# Side-chain swaps in a nanobody against a winged helix-turn-helix protein

The target is a winged helix-turn-helix domain-containing protein from Eubacteriales.

Target sequence: MDKLDYAILNVLQENQCFRKIQAITRNDIMNVLEIKKVTLHRRVNQLVLSGYIAKGLHEGREHTYYITDIGLKLLEEELG

Starting nanobody: QVQLQESGGGLVQAGGSLRLSCAASGRTLIIAAMGWFRQAPGKEREFVATVNWLTDSIVYADFVKGRFTLSRDNAKNMVYLQMNSLKPEDTAVYYCGAAYYAGGRRRVSAMNYWGQGTQVTVSS

Folding the sequences together gives this model.
């Protein structure tokens, strides 16, 4: 976990993306953080595999993501 | 909560140099952008320079024209503003700002935290 990983978790927490219906796309996260699409794609996939974020409802053809309880706990322990 | 502490302001003659420092403490892992803004008397606070903390990309206001250099120390959560070739019109209170998001980091409204400011006065 590095600073970019915590920034992704923080974006989801601050935008109240806690459930499938509240999830946002990679483009939403990319625009907020001003990072390259390829970098974000790899990191998002790793965070899903680790269980810190999960896929939500589709927005058109796009996947959406929300922060899980495990991800929230990690963020609170590292930042709190 | 993030706390920002500026230092390094003061009085300097035109053509001189100053180096400002800003230290972030508290919940610093959430900072995605950090940098400097300034406010002259009777004017609105304006953008000077910010760094995207995730990519190391730096943006400067047009009036800087290479006179100011922003740098950072990642291990200490610090940013520095080296100000060279100072002019009387650079006289202002300089504020350190930090944001959760790098998007819009040229805008005052994008900052989530501010320091108390440090006075820079450039005399003729």
């Amino acid at each position: 976990m590095d600073k970019l990983d915590y920034a992704i978790l923080n974006v989801l927490q601050e935008n109240q993306c806690f459930r499938k219906i509240q999830a946002i796309t990679r483009n939403d996260i990319m625009n907020v953080l001003e990072i390259k699409k390829v970098t974000l794609h790899r990191r998002v996939n790793q965070l899903v595999l680790s269980g810190y974020i999960a896929k939500g409802l589709h927005e058109g053809r796009e996947h959406t993501y929300y922060i899980t309880d495990i991800g929230l706990k990690l963020l609170e322990e590292e930042l709190g | 909560q993030v706390q920002l502490q500026e230092s390094g302001g003061g009085l300097v003659q035109a053509g001189g140099s100053l180096r400002l420092s800003c230290a972030a403490s508290g919940r610093t892992l959430i900072i995605a952008a950090m940098g400097w803004f300034r406010q002259a008397p009777g004017k609105e606070r304006e953008f000077v320079a910010t760094v995207n903390w995730l990519t190391d990309s730096i943006v400067y206001a047009d009036f800087v024209k290479g006179r100011f250099t922003l740098s950072r120390d990642n291990a200490k959560n610090m940013v520095y503003l080296q100000m060279n070739s100072l002019k009387p019109e650079d006289t202002a209170v300089y504020y350190c700002g930090a944001a959760y998001y790098a998007g819009g980091r040229r805008r005052v409204s994008a900052m989530n935290y501010w320091g108390q400011g440090t006075q820079v006065t450039v005399s003729s």

All structures and binding effects here are computed, not measured, and may be mistaken.

## Phenylalanine in place of Tyr100, isoleucine in place of Tyr101

Q: What happens when these neighbouring tyrosines in the binder's CDR3 both change?

A: The variant is predicted to bind worse and is dropped. Tyr100 originally rests against target Glu14, while Tyr101 covers target Val11 and Val32 and hydrogen-bonds to Asn15. Isoleucine cannot form that bond, but the variant has no reliable pose, and this pair cannot separate the two swaps.

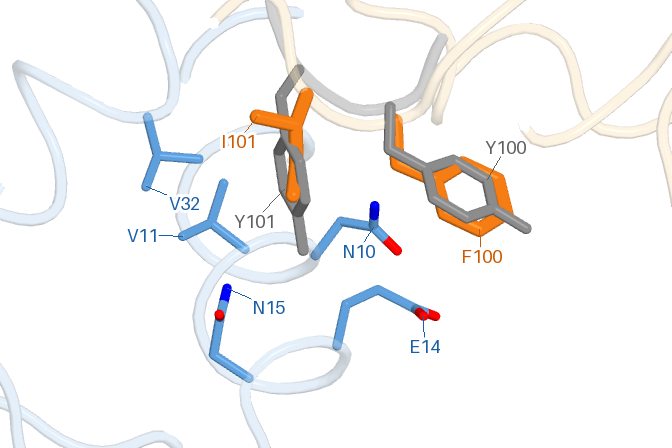
Phenylalanine in place of Tyr100 and isoleucine in place of Tyr101, with old side chains gray, new ones orange, and target Asn10, Val11, Glu14, Asn15 and Val32 blue. Each close-up shows one of several predicted models, with close polar atoms joined by dashes; the text follows the consensus of the predictions, so the two can differ.

## Aspartate in place of Leu54

Q: How does a negative charge fare here in CDR2?

A: It is predicted to weaken binding, so leucine stays. Leu54 sits among target Lys3, Leu4, Ala7, Leu33 and Ile35. The variant cannot be placed with confidence, but this largely hydrophobic patch probably offers a carboxylate little compensation for shedding its water.

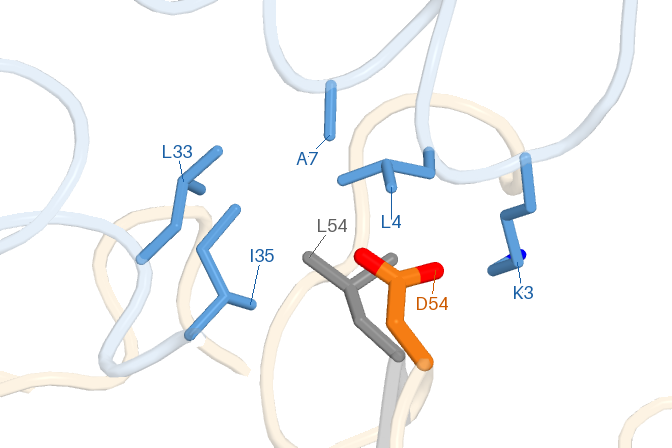
Aspartate in place of Leu54, laid onto the earlier pose, with target Lys3, Leu4, Ala7, Leu33 and Ile35.

## Methionine in place of Leu29, valine in place of Ala32

Q: What comes of reshaping two nonpolar side chains in CDR1?

A: A predicted gain, making this the running best. Leu29 touched target Tyr6 and Leu79; methionine lies against Tyr6 and Lys3, and its backbone hydrogen-bonds to Lys3. Valine reaches target Leu33, which alanine only grazed.

A closer fit may outweigh two lost contacts, from binder Asn52 to the backbone of target Glu34 and from binder Leu54 to target Ala7. Neither swap can be credited alone.

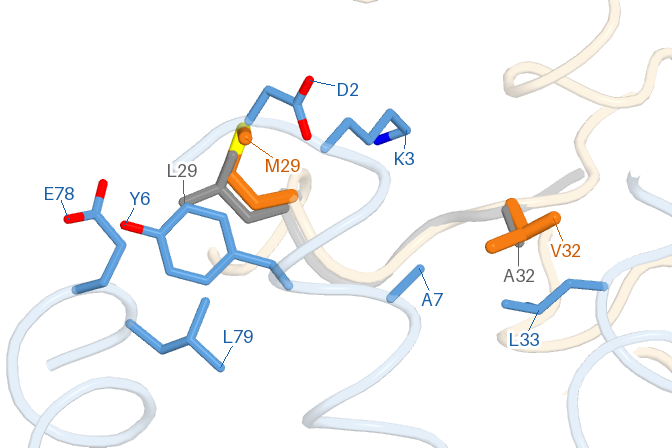
Methionine in place of Leu29 and valine in place of Ala32, with target residues including Lys3, Tyr6, Leu33 and Leu79.

## Histidine in place of Ile30, isoleucine in place of Leu54

Q: What if CDR1 takes a polar ring while a CDR2 side chain branches earlier?

A: The predicted loss is large, and neither swap is kept. Ile30 had rested on target Asn10 and Leu79, and Leu54 on the hydrophobic patch. Added polarity, altered shape or both could be responsible; no dependable pose emerges to tell us.

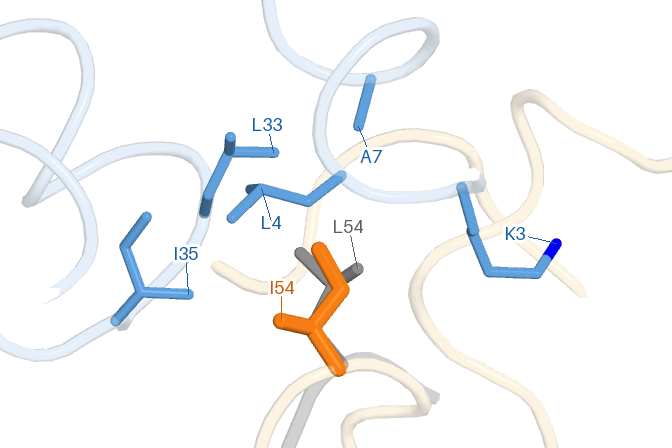
Isoleucine in place of Leu54, with target Lys3, Leu4, Ala7, Leu33 and Ile35.

## Asparagine in place of Arg27

Q: Does a shorter, neutral side chain matter here in CDR1?

A: It is expected to reduce affinity sharply, so arginine remains. In the running best, Arg27 simply leans on target Leu79. The variant's pose is uncertain, and that contact does not explain so large an effect.

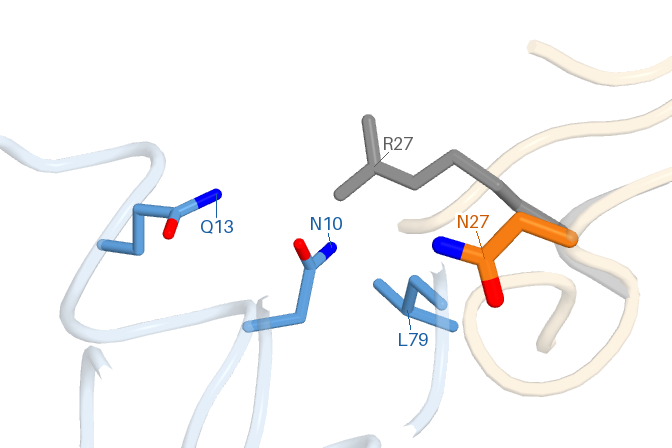
Asparagine in place of Arg27, laid onto the earlier pose, with target Asn10, Gln13 and Leu79.

## Leucine in place of Trp53

Q: What follows when CDR2 trades a large aromatic ring for leucine?

A: The swap is predicted to strengthen binding and joins the running best. Tryptophan lay against target Lys3, which leucine hardly reaches. The ring therefore seems dispensable, though the contacts do not show why removing it helps.

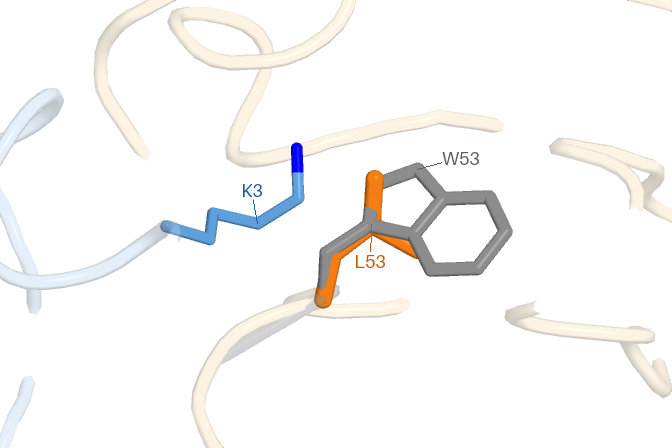
Leucine in place of Trp53, with target Lys3.

## Arginine in place of Gly103

Q: How does CDR3 respond to a long, charged side chain where there was none?

A: This is expected to enhance affinity and is carried forward. The backbone-to-backbone hydrogen bond with target Val32 survives, and arginine adds packing against target Asn31 and Val32. Elsewhere, binder Arg27 regains a hydrogen bond to the backbone of target Leu79. The benefit plausibly comes from covering more surface while preserving the backbone pairing.

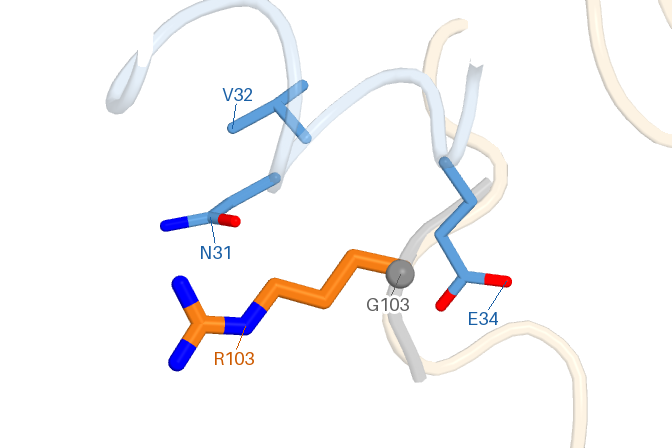
Arginine in place of Gly103, with target Asn31, Val32 and Glu34.

## Glycine in place of Arg27, serine in place of Ala102

Q: What if CDR1 gives up a side chain while CDR3 takes a hydroxyl?

A: The pair is predicted to be very damaging and is discarded. Position 27 loses its hold on target Leu79 and Gly80 and only brushes Glu78. Ala102 had paired backbones with target Val32 and touched Leu33 and Glu34; serine merely skims Glu14.

Binder Thr55 also leaves target Ile35, and binder Arg105 loses its salt bridge to target Glu34. Such scattered changes suggest that the whole nanobody shifts.

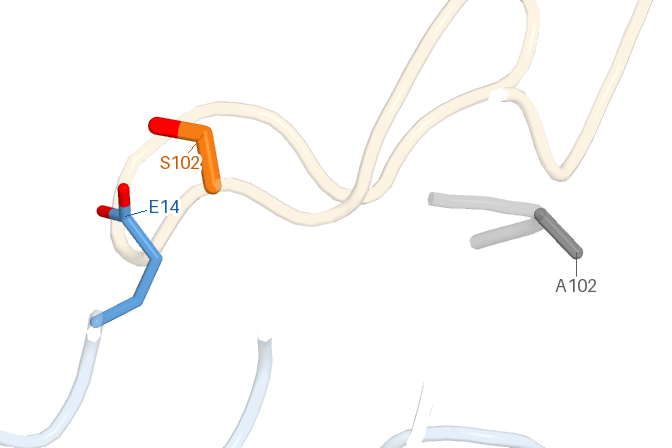
Serine in place of Ala102, with the old binder laid onto the new pose beside target Glu14.

## Glycine in place of Arg27, isoleucine in place of Tyr101

Q: And if that glycine accompanies an isoleucine in CDR3?

A: The variant is predicted to bind far worse, leaving the running best unchanged. Gly27 again only brushes target Glu78. Ile101 touches target Glu14 and Val32 but loses Val11 and the bond to Asn15.

The interface also rearranges. Binder Gln1 and Met29 gain backbone hydrogen bonds to target Leu79 and Glu78, respectively, and Ile30 moves from target Asn10 to Tyr6. Binder Val32 leaves target Leu33, and Ala102 loses its backbone bond. New contacts, then, need not mean a better interface.

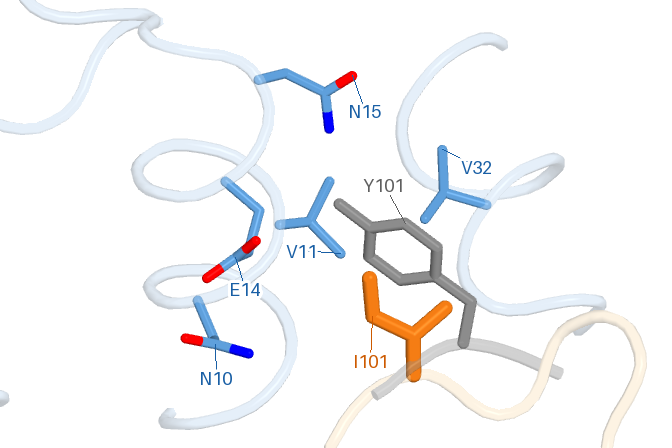
Isoleucine in place of Tyr101, with target Asn10, Val11, Glu14, Asn15 and Val32.

## Isoleucine in place of Tyr101

Q: What does this CDR3 swap do alone?

A: It brings a large predicted loss and is set aside. Isoleucine retains target Val32 but neither touches Val11 nor bonds to Asn15. Hydrophobicity alone seems insufficient without tyrosine's reach and hydroxyl.

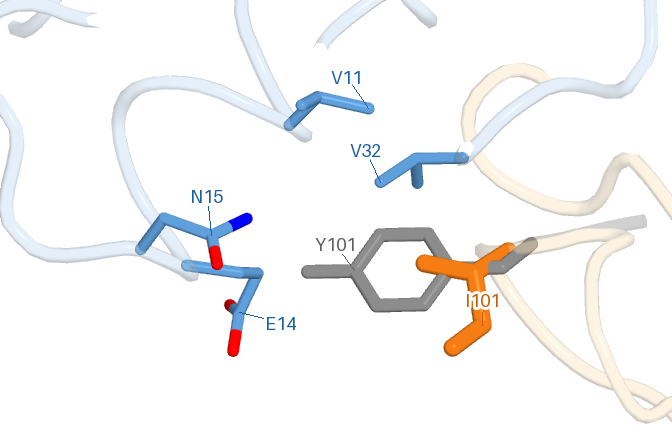
Isoleucine in place of Tyr101, with target Val11, Glu14, Asn15 and Val32.

## Asparagine in place of Leu54

Q: How does a polar but uncharged residue fare at this CDR2 site?

A: It is predicted to weaken binding greatly, so leucine stays. No trustworthy pose is available, but an amide is probably a poor partner for target Leu4, Leu33 and Ile35. Aspartate's difficulty may thus go beyond its charge.

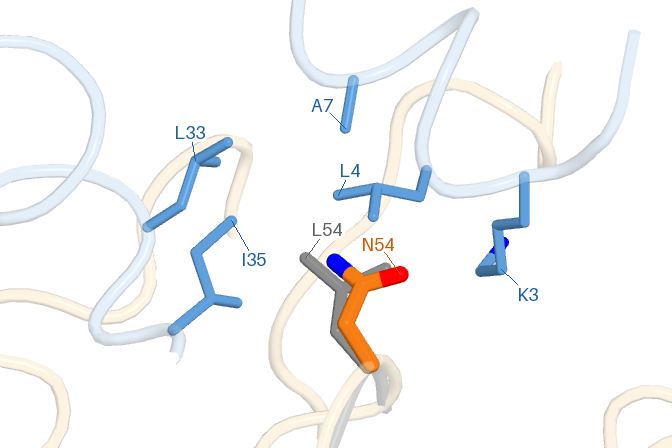
Asparagine in place of Leu54, with target Lys3, Leu4, Ala7, Leu33 and Ile35.

## Serine in place of Ala102

Q: What does the CDR3 serine do by itself?

A: It is predicted to be tolerated, with no clear gain, and is not adopted. Serine keeps alanine's backbone bond to target Val32 and its packing against Leu33 and Glu34. It adds a hydrogen bond to Glu34, which binder Arg103 now touches too. Perhaps the new bond only replaces one with water.

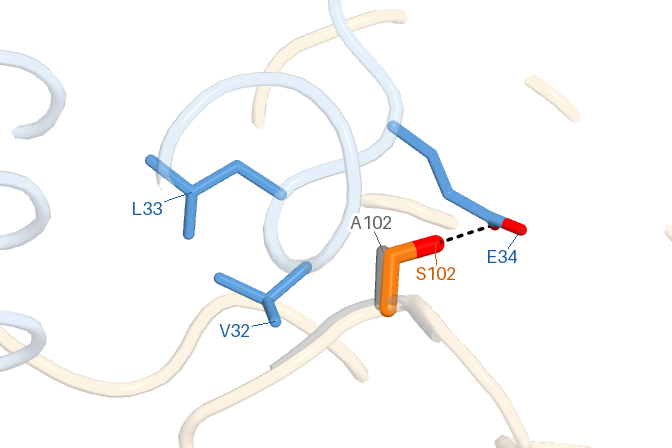
Serine in place of Ala102, with target Val32, Leu33 and Glu34.

## Glycine in place of Arg27

Q: And the CDR1 glycine by itself?

A: Predicted binding is about the same, and the running best stands. Arginine's hydrogen bond to target Leu79 and its packing against Leu79 and Gly80 dwindle to a faint touch, while binder Leu53 settles against target Lys3. Those arginine contacts appear optional. Notice that this swap and serine at 102, each tolerated alone, together give a large predicted loss.

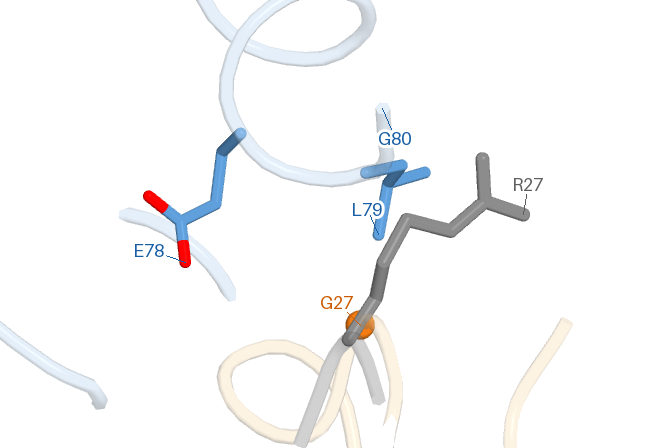
Glycine in place of Arg27, with target Glu78, Leu79 and Gly80.

## Leucine in place of Ile31

Q: Does moving a side-chain branch matter here in CDR1?

A: Affinity is expected to stay much the same, and isoleucine is retained. Both residues hydrogen-bond to target Lys3 through their backbone, which may explain the tolerance. Elsewhere, binder Tyr100 gains a hydrogen bond to target Glu14, while binder Arg105 loses its salt bridge.

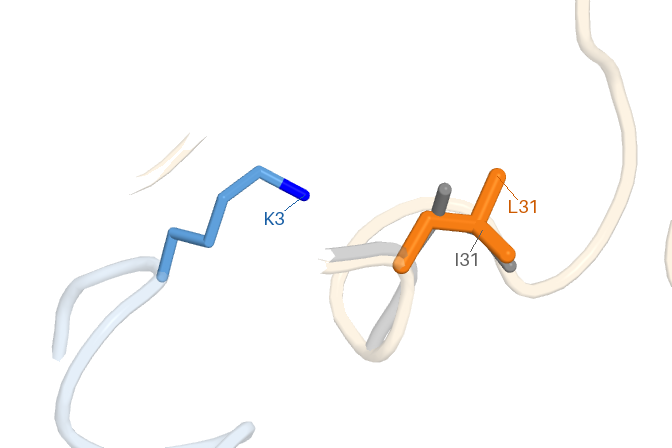
Leucine in place of Ile31, with target Lys3.

## Valine in place of Gly104

Q: What happens when this CDR3 glycine acquires a side chain?

A: The swap is predicted to be highly damaging and is rejected. Both residues scarcely reach target Glu34, so contacts offer no explanation. Glycine may allow a loop shape that branched valine resists.

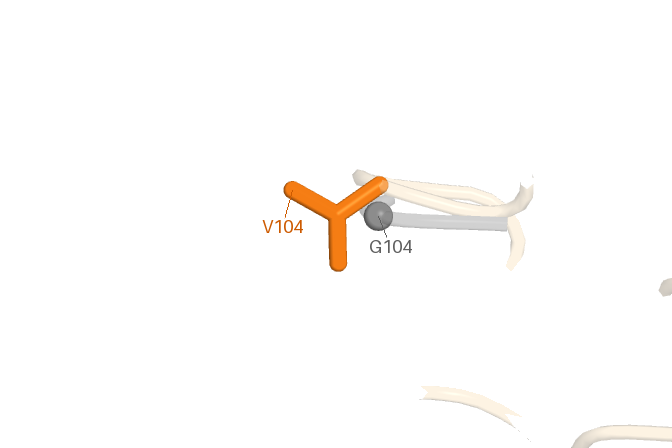
Valine in place of Gly104, with no target residue near enough to draw.

## Leucine in place of Tyr101

Q: How does a different aliphatic shape fare at this CDR3 position?

A: It is expected to reduce affinity greatly, so tyrosine stays. Like isoleucine alone, leucine holds only target Val32, losing Val11 and Asn15. This suggests that isoleucine's branching is not the main problem.

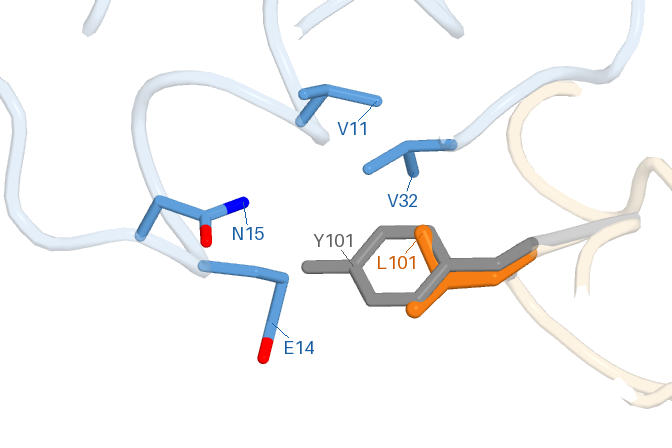
Leucine in place of Tyr101, with target Val11, Glu14, Asn15 and Val32.

## Histidine in place of Tyr101

Q: What about a smaller, polar aromatic ring?

A: It is predicted to bind worse and is not kept. Histidine also retains only target Val32, although binder Asn52 recovers its bond to the backbone of target Glu34. The loss is milder than with leucine, perhaps because a flat ring partly imitates tyrosine.

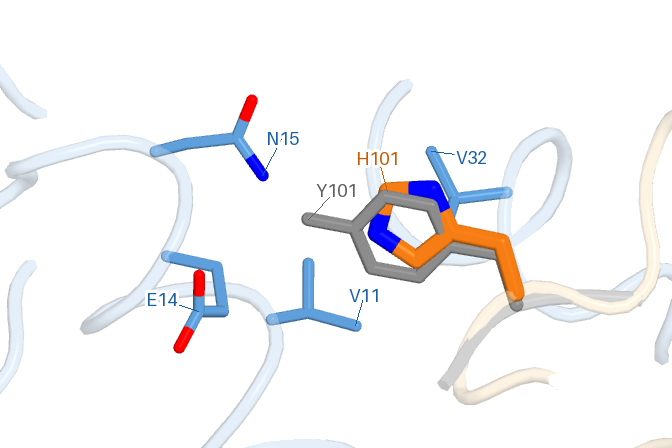
Histidine in place of Tyr101, with target Val11, Glu14, Asn15 and Val32.

## The resulting design and what this target wants

The best design overall carries methionine in place of Leu29, valine in place of Ala32, leucine in place of Trp53 and arginine in place of Gly103. It is predicted to bind far better than the start, with a confidently modelled interface.

Final nanobody: QVQLQESGGGLVQAGGSLRLSCAASGRTMIIVAMGWFRQAPGKEREFVATVNLLTDSIVYADFVKGRFTLSRDNAKNMVYLQMNSLKPEDTAVYYCGAAYYARGRRRVSAMNYWGQGTQVTVSS

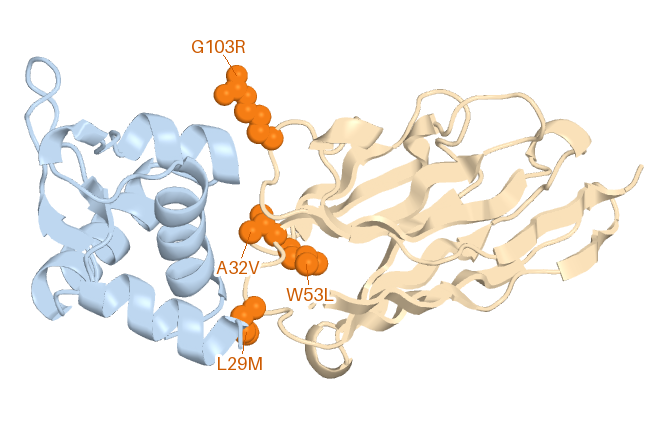
The whole final complex, with the target pale blue, the binder pale orange and side chains that differ from the start as orange spheres.

The predictions favor two binder anchors: leucine at 54, against target Leu4, Leu33 and Ile35, and tyrosine at 101, spanning target Val11 and Val32 while bonding to Asn15. Binder positions 102 and 103 pair their backbones with target Val32; a small residue suits 102, and arginine adds packing at 103. In CDR1, backbone bonds hold target Lys3, Ile30 meets target Asn10 and Leu79, and binder Met29 and Val32 are favored as a pair. Leucine is preferred to tryptophan at 53.

The predictions argue against polar residues at 54, shorter substitutes at 101, valine at 104 and asparagine at 27, even though glycine alone is tolerated there. They also caution against assuming that separately tolerated swaps can be combined.